Mutations in a minibinder against a bacterial gamma-glutamylcyclotransferase

A tryptophan, set in a helix next to a tyrosine, was the landmark of the site on this bacterial gamma-glutamylcyclotransferase against which an 83-residue minibinder was modelled. Every structure and every conclusion about binding below came from computational prediction, and none was measured.

Target sequence: MLYFAYGSNLNHFQMKKRCSGCKYIKKHYLKGYKLCFSHKTNQTIFGHANIVKDKSSKVNGALWNITKKDEKELDWYEGVDYDYYQKEYFKLNGKKVLFYIQNVYYLKKPNSTYLHTIIDGYKDCLLDINKLKKIISKYNINYKIKW

Starting binder: MKNLEKLKEKIKENKKLTKNFDFRVVEKGDDDARIILSPKSSKASKPFSLLVNLTDLEDNPEVVDLALETIKFMAEKKLKELS

In silico complex, binder last:
């Protein structure tokens, strides 16, 4: 089945470790969404990658082929059973593509380890790092970022 | 002592958390742990959880207290929903 990643699962080392049956397909963008960093609660300092509806924007990401076992692993990491992320689908050439979003969210900056995992994922997938830089510039980051 | 164990101890010491929730921790190798809190008062009520990166937790001791405060906030929110 097809899976669209836009956060830390762009990182090929992490994705292969989480999802032993996964196969990278290509970079891809999703129209009608904007990338942010958020958490389900307003009390945390650090957030995770999320996308929110925005008709004039697009999100850079990647397509993976995953097994049913891989989907179960992703559901665990994304906290689906605990309403941290929710599963959504879009169609690509008549096929369903899974992605994860937070429907209830508060904007929160990512921590250093998480952000650097995403930065390496952008490099792994040959995504435009300047798009990530522009998004991150909107947060008050107080640690050094190694682009 | 590992910072995950410090976090577990702080949860066990919190009377409001232990009175109202059962908690457990599921680790995925040396990479991540999920801390899961299930309400004692309702079997049908959905648990809540927090995922922590174990390297981040060990490298940044302040993350122990941040995780505890997040768990406490989520617990208060869950109890409010159940009342």
């Amino acid at each position: 089945m097809l899976y669209f990643a836009y956060g830390s699962n762009l990182n090929h080392f992490q994705m292969k470790k989480r999802c032993s049956g996964c196969k990278y397909i290509k970079k891809h963008y999703l129209k009608g969404y904007k990338l942010c960093f958020s958490h389900k609660t307003n009390q945390t300092i650090f957030g995770h990658a999320n996308i929110v509806k925005d008709k004039s924007s697009k999100v850079n990401g990647a397509l993976w082929n995953i097994t049913k076992k891989d989907e179960k692993e992703l559901d665990w990491y994304e906290g689906v059973d605990y309403d941290y992320y929710q599963k959504e689908y879009f169609k690509l050439n008549g096929k369903k593509v899974l992605f994860y979003i937070q429907n209830v969210y508060y904007l929160k900056k990512p921590n250093s380890t998480y952000l650097h995992t995403i930065i390496d994922g952008y490099k792994d997938c040959l995504l435009d790092i300047n798009k990530l830089k522009k998004i991150i510039s909107k947060y008050n980051i107080n640690y050094k970022i190694k682009w | 002592m590992k910072n995950l164990e410090k976090l577990k101890e702080k949860i066990k010491e919190n009377k409001k958390l232990t009175k109202n929730f059962d908690f457990r921790v599921v680790e995925k190798g040396d990479d991540d742990a999920r801390i899961i809190l299930s309400p004692k008062s309702s079997k049908a009520s959905k648990p809540f959880s927090l995922l922590v990166n174990l390297t981040d937790l060990e490298d940044n001791p302040e993350v122990v207290d941040l995780a505890l405060e997040t768990i406490k906030f989520m617990a208060e929110k869950k109890l409010k929903e159940l009342s």

In the starting model, the binder's strands lay over target W76, Y77 and Y82, with binder R34 hydrogen bonded to the backbone of the first two. Binder K28, D31 and K46 formed salt bridges with target E73, K17 and D83, respectively, while helix 4 of the binder met the target loop from T41 to I45. Each trial mutated the best design so far, initially the starting binder.

Trial 1. The mutation was L to K at position 66, in helix 4, where the leucine rested against target I45. The variant, set against the starting design, was predicted to be a weaker binder and was dropped. K66 still reached I45, but binder D31 and F73 no longer packed against target K17 and T41, respectively. A positive charge may have been a poor fit beside this hydrophobic part of the loop.

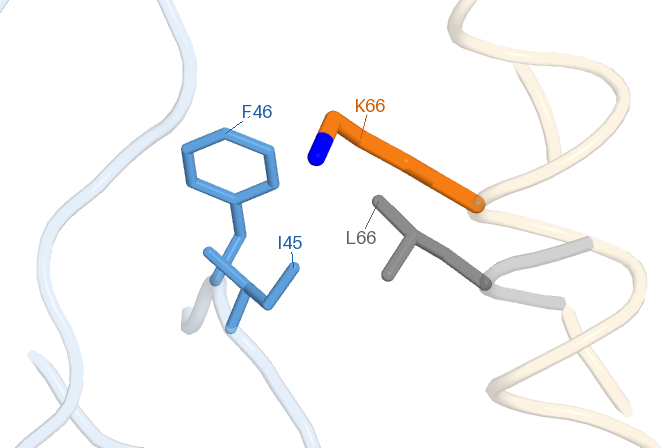
L to K at binder position 66 near target I45 and F46, with the old side chain gray, the new one orange and target residues blue. Dashes in these pictures mark polar contacts in a single prediction; the text goes by what most predictions agree on, which may be fewer bonds.

Trial 2. Two mutations were combined: P to L at loop position 47 and F to I at position 48, in strand 3. The proline lay against target Y82, which the phenylalanine only grazed. In simulations of the complex, the variant was predicted to bind far less favorably than the starting design and was discarded. No reliable binding arrangement emerged. Losing the rigid proline or the bulky ring may have unsettled the backbone beside Y82, but the two effects could not be separated.

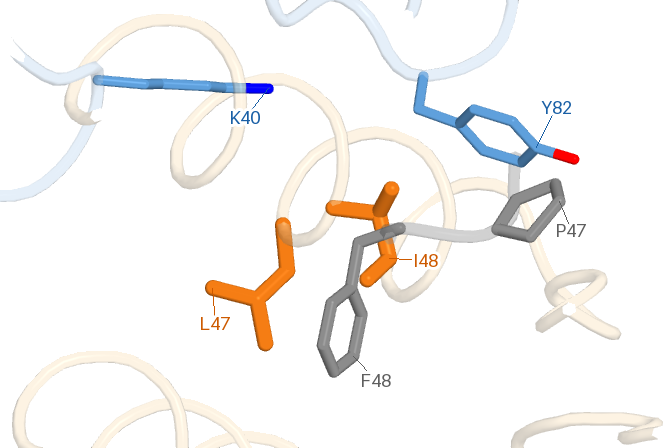
P to L at position 47 and F to I at position 48, overlaid on the earlier design's pose, with target K40 and Y82.

Trial 3. The mutation was F to G at position 73, in helix 4, whose ring contacted target T41 and Q43. By the model's reckoning, the variant was a stronger binder than the starting design, and it became the best design so far. G73 hardly met Q43, while binder M74 gained contact with target H39 and binder D31 lost its packing on target K17. Glycine usually destabilizes a helix, but removing a large ring may have let this one settle better against the polar loop.

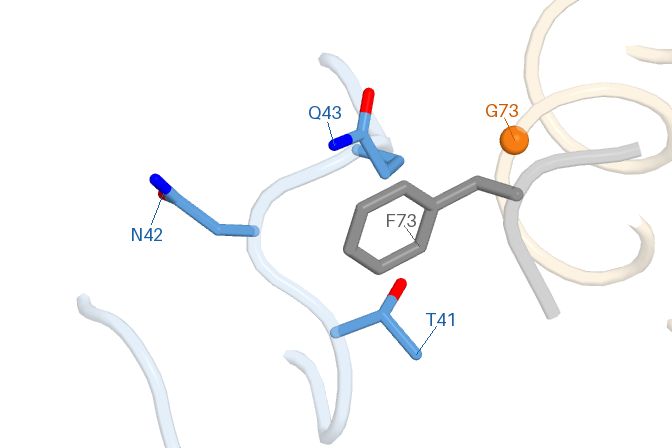
F to G at position 73, with target T41, N42 and Q43.

Trial 4. R to F at position 24, in strand 1, was paired with R to K at position 34, in strand 2. R24 only brushed target Y82, whereas R34 hydrogen bonded to the backbone of target W76 and Y77 and lay against W76 and Y82. The predicted effect was a large reduction in binding, and neither mutation was kept. The model could not place the variant with confidence. The extensive contacts of R34 made its loss the likelier cause, although this pair alone could not establish that.

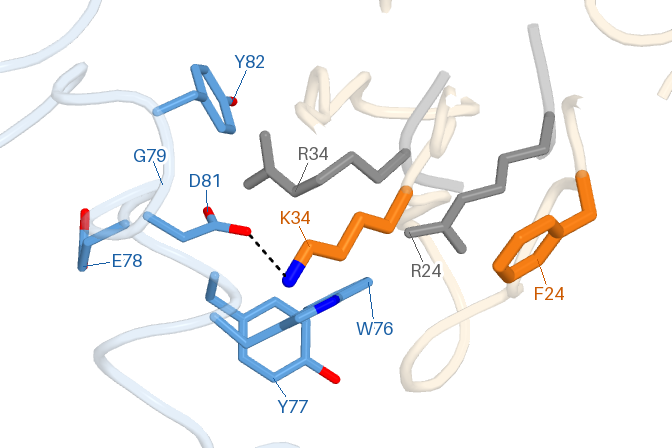
R to K at position 34 and R to F at position 24, with target W76, Y77, E78, G79, D81 and Y82.

Trial 5. Helix 4 received V to L at position 63 and K to E at position 77. The valine had no consistent target contact, and the lysine rested on target T41. Set against the best design so far, the variant was a stronger predicted binder, and both mutations were carried forward. L63 skimmed target T113 and E77 stayed on T41. Binder D32 gained a hydrogen bond to target Y77, while binder L66 left target I45. A negative charge may have suited the neighborhood of target K40, though neither mutation was isolated here.

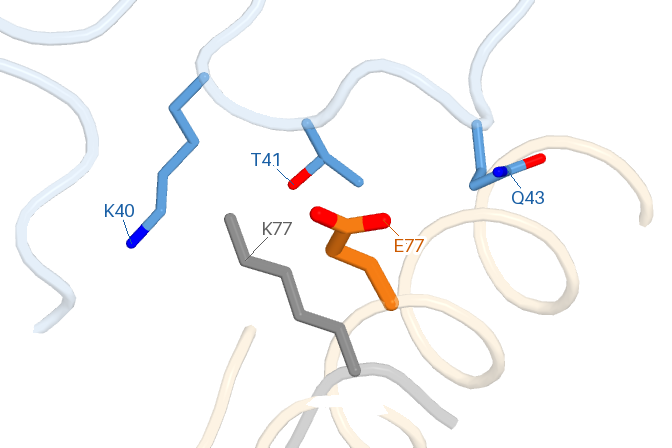
K to E at position 77, with target K40, T41 and Q43.

Trial 6. The mutations were S to A at position 49, in strand 3, and D to N at position 56, in helix 3. The serine contacted target Y82 and the aspartate target T113. In simulations, the variant was predicted to bind less favorably than the best design so far and was set aside. A49 kept its contact, and N56 added a hydrogen bond to T113 while still packing there. These contacts did not explain the decline.

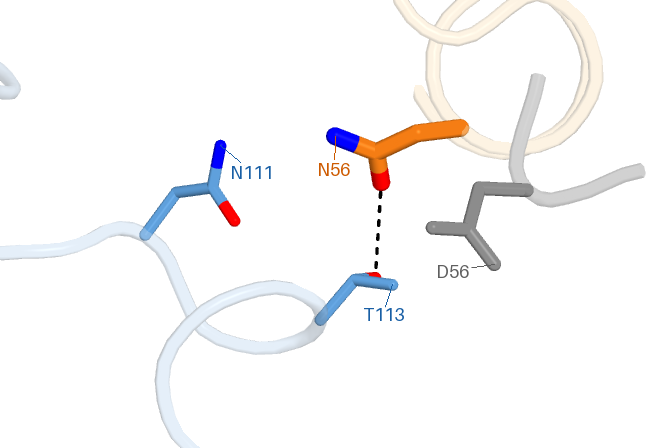
D to N at position 56, with target N111 and T113.

Trial 7. I to F at position 36, in strand 2, was combined with N to Y at loop position 60. The isoleucine sat against target Y82, and the asparagine was at the fringe of target T113. The model rated the variant a weaker binder than the best design so far, and it was not retained. F36 packed against Y82 and Y60 against T113, but binder R34 and S49 lost their packing on Y82, as did binder K46 on target D83. The larger ring at 36 may have crowded out its neighbors, although Y60 could also have contributed.

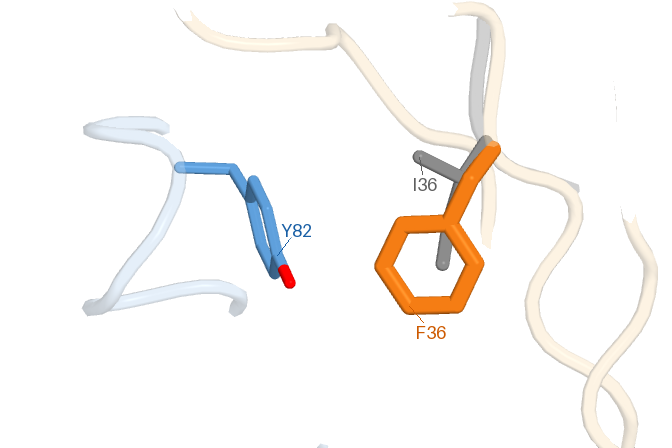
I to F at position 36, with target Y82.

Trial 8. The mutation was S to A at position 45, a loop residue with no lasting target contact. It was predicted to leave binding about the same and was not adopted. The alanine also stayed clear of the target, suggesting that the serine hydroxyl contributed little.

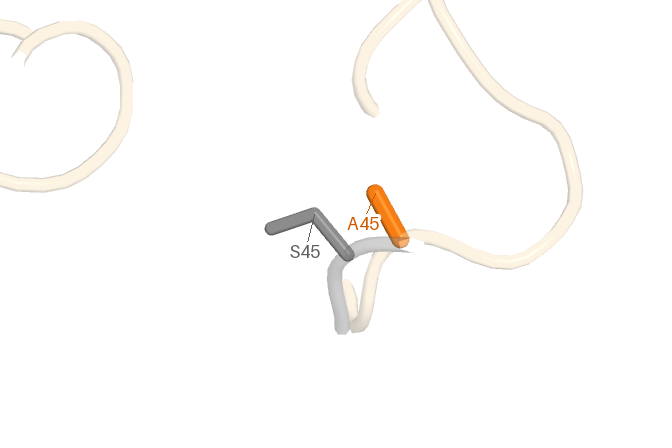
S to A at position 45, with no target residue close enough to be drawn.

Trial 9. The mutation was K to N at loop position 46, where the lysine lay against target D83 and formed a salt bridge with it. Set against the best design so far, the variant was a roughly equivalent binder in the prediction, and the lysine stayed. N46 made no persistent target contact. The salt bridge was apparently dispensable, as is common for ion pairs that compete with water.

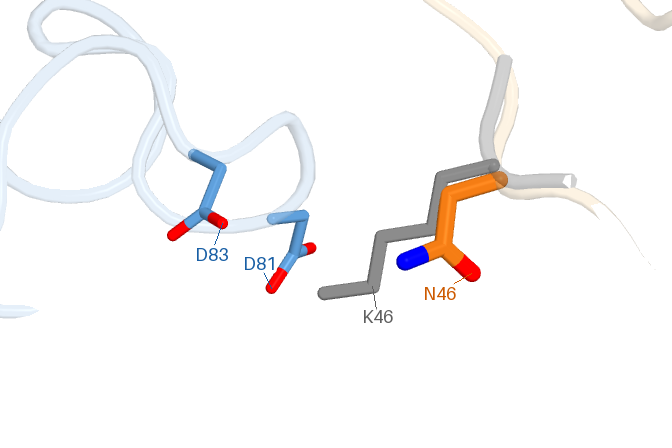
K to N at position 46, with target D81 and D83.

Trial 10. R to K at position 34 was tested alone. The arginine hydrogen bonded to the backbone of target W76 and Y77 and packed against W76 and Y82. In simulations, the variant was computed to bind far less favorably than the best design so far and was rejected. K34 kept the hydrogen bond and packing with W76 but lost those with Y77 and Y82. Charge alone was therefore insufficient. Arginine's flat guanidinium group can donate hydrogen bonds in several directions while lying against aromatic rings, which lysine's amine probably could not reproduce.

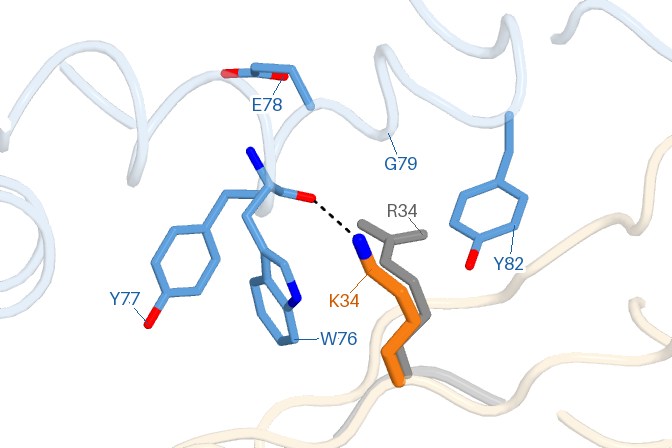
R to K at position 34, with target W76, Y77, E78, G79 and Y82.

Trial 11. The mutation was P to A at position 39, in strand 2, where the proline made no regular contact with the target. By the model's reckoning, the variant was a stronger binder, and it replaced the best design so far. A39 also remained off the interface, but binder K46 gained packing on target Y82 and binder T70 left target T44. The benefit was probably indirect: alanine restores the backbone NH that proline lacks and may have relaxed the strand and the following loop.

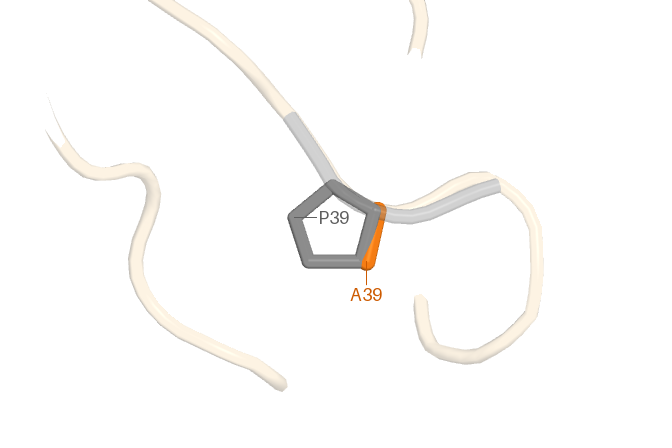
P to A at position 39, with no target residue near enough to be shown.

Trial 12. The mutation was D to E at position 56, where the aspartate rested against target T113. It was predicted to reduce binding and was not kept. E56 only grazed target T113 and T117. The longer side chain preserved the charge but may have fitted this arrangement less closely.

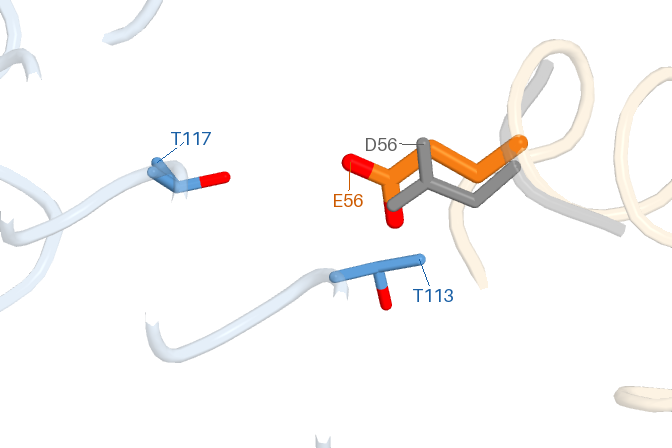
D to E at position 56, with target T113 and T117.

Trial 13. E to K at position 77 restored the original residue. The glutamate had both packed against and hydrogen bonded to target T41. Set against the best design so far, the variant was a weaker predicted binder, so E77 remained. K77 still lay on T41 but hydrogen bonded to the backbone of target K40 instead. This single reversal supported a contribution from E77 in trial 5, plausibly because a carboxylate could accept a hydrogen bond from T41 and avoid placing a second positive charge near K40.

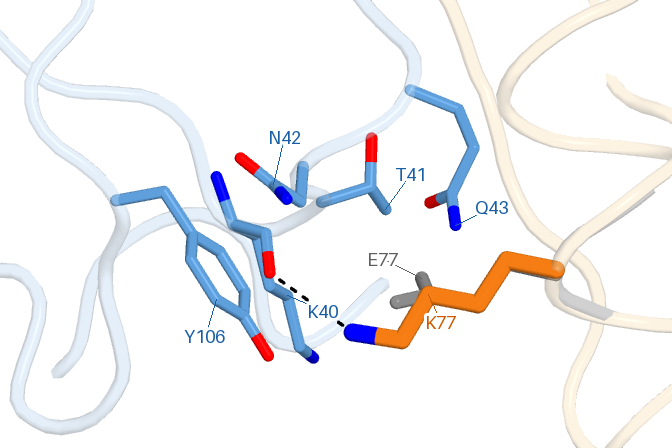
E to K at position 77, with target K40, T41, N42, Q43 and Y106.

Trial 14. D to E at position 32, in strand 2, was paired with K to F at position 46. The aspartate hydrogen bonded to and packed against target Y77, while the lysine contacted target Y82 and formed a salt bridge with D83. In simulations, the variant was predicted to bind far less favorably than the best design so far and was discarded. E32 stayed on Y77 but exchanged the hydrogen bond for a salt bridge with target R18, and F46 of the binder found no stable contact. Binder D31 and T70 regained packing on target K17 and T44, whereas binder D56 left target T113 and binder E77 lost its hydrogen bond to target T41. The binder seemed to have shifted. Because asparagine had been tolerated at 46, the longer acid or the new phenyl ring was a likelier cause than loss of the lysine.

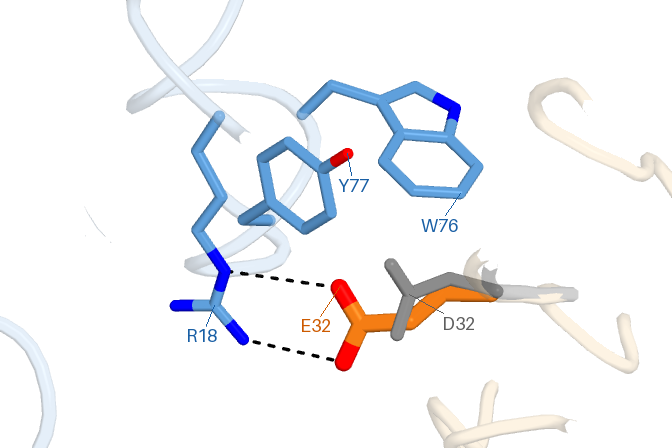
D to E at position 32, with target R18, W76 and Y77.

Trial 15. The mutations were A to M at position 33, in strand 2, and L to E at position 66. The alanine made marginal contact with target W76, and the leucine now lay against target F46. The model judged the variant a stronger binder than the best design so far, and both mutations were retained. M33 remained peripheral to W76, while E66 kept the F46 contact and added a hydrogen bond to target N111. Binder N60 also came to rest on target T113. Glutamate may have offered both a short hydrocarbon stem for packing and a hydrogen bond acceptor that leucine and lysine lack, although a contribution from M33 could not be excluded.

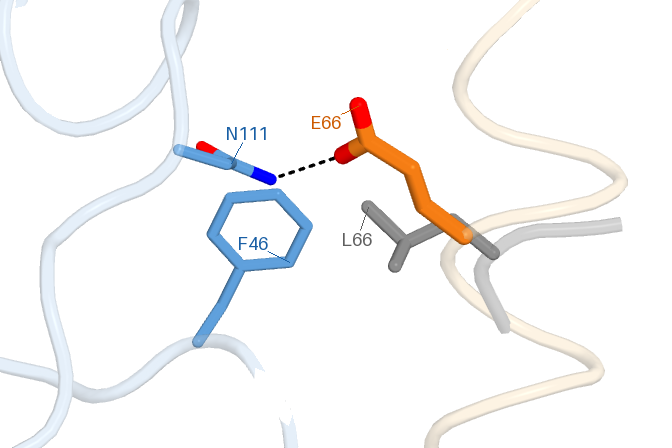
L to E at position 66, with target F46 and N111.

Trial 16. D to E at position 56 was repeated on the updated design, in which the aspartate only brushed target T113. Predicted binding was essentially unchanged, and D56 was kept. E56 now packed against T113, without evident benefit. The contrast with trial 12 suggested that the cost of lengthening this side chain depended on whether the aspartate already had a close contact to lose.

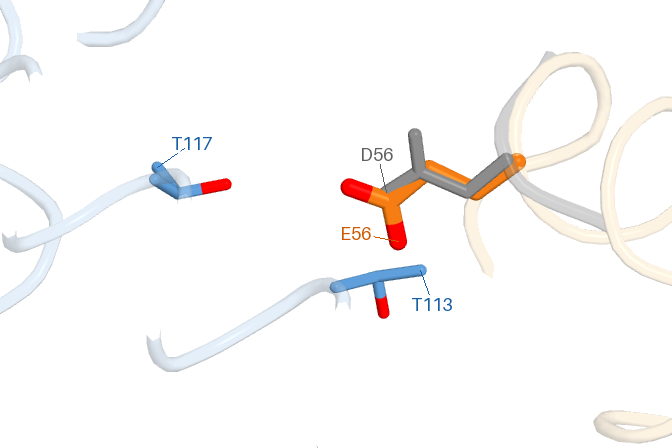
D to E at position 56 in the updated design, with target T113 and T117.

The best design overall came from trial 15 and carried M33, A39, L63, E66, G73 and E77. It was predicted to bind far better than the starting design, with a confidently modelled interface.

Final binder: MKNLEKLKEKIKENKKLTKNFDFRVVEKGDDDMRIILSAKSSKASKPFSLLVNLTDLEDNPELVDEALETIKGMAEEKLKELS

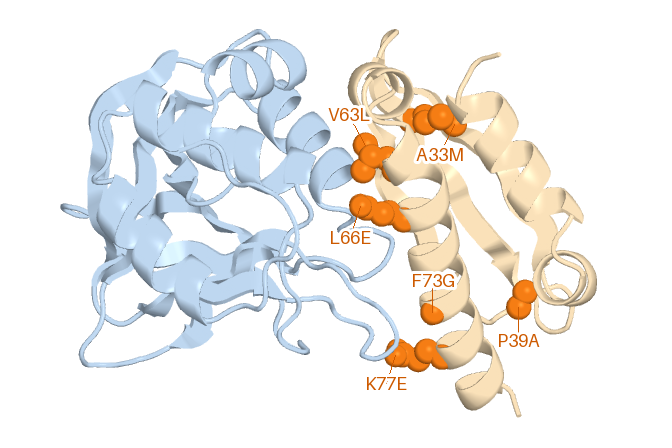
The final complex, with the target pale blue, the binder pale orange and side chains that differ from the start as orange spheres.

The predictions favored a binder built around target W76, Y77 and Y82. Arginine at binder position 34 was the clearest requirement, hydrogen bonding to the target backbone while packing against W76 and Y82. Binder K28, D32 and L51 covered the W76 and Y77 side, and the compact I36, P47 and S49 surrounded Y82, although none of these was tested alone. Along helix 4, the predictions favored glutamate at 77 beside target T41, glycine over phenylalanine at 73 and, with less certainty, glutamate at 66 between target F46 and N111. Away from the interface, alanine was preferred to proline at 39.

The predictions argued against lysine at binder positions 34, 66 and 77, and found no advantage in lengthening D56. Paired mutations also counseled caution with aromatic rings at 24, 36, 46 and 60, a longer acid at 32, and changes at 47 and 48. The salt bridge to target D83 appeared optional, and a new contact did not by itself improve predicted binding, particularly when established contacts were lost alongside it.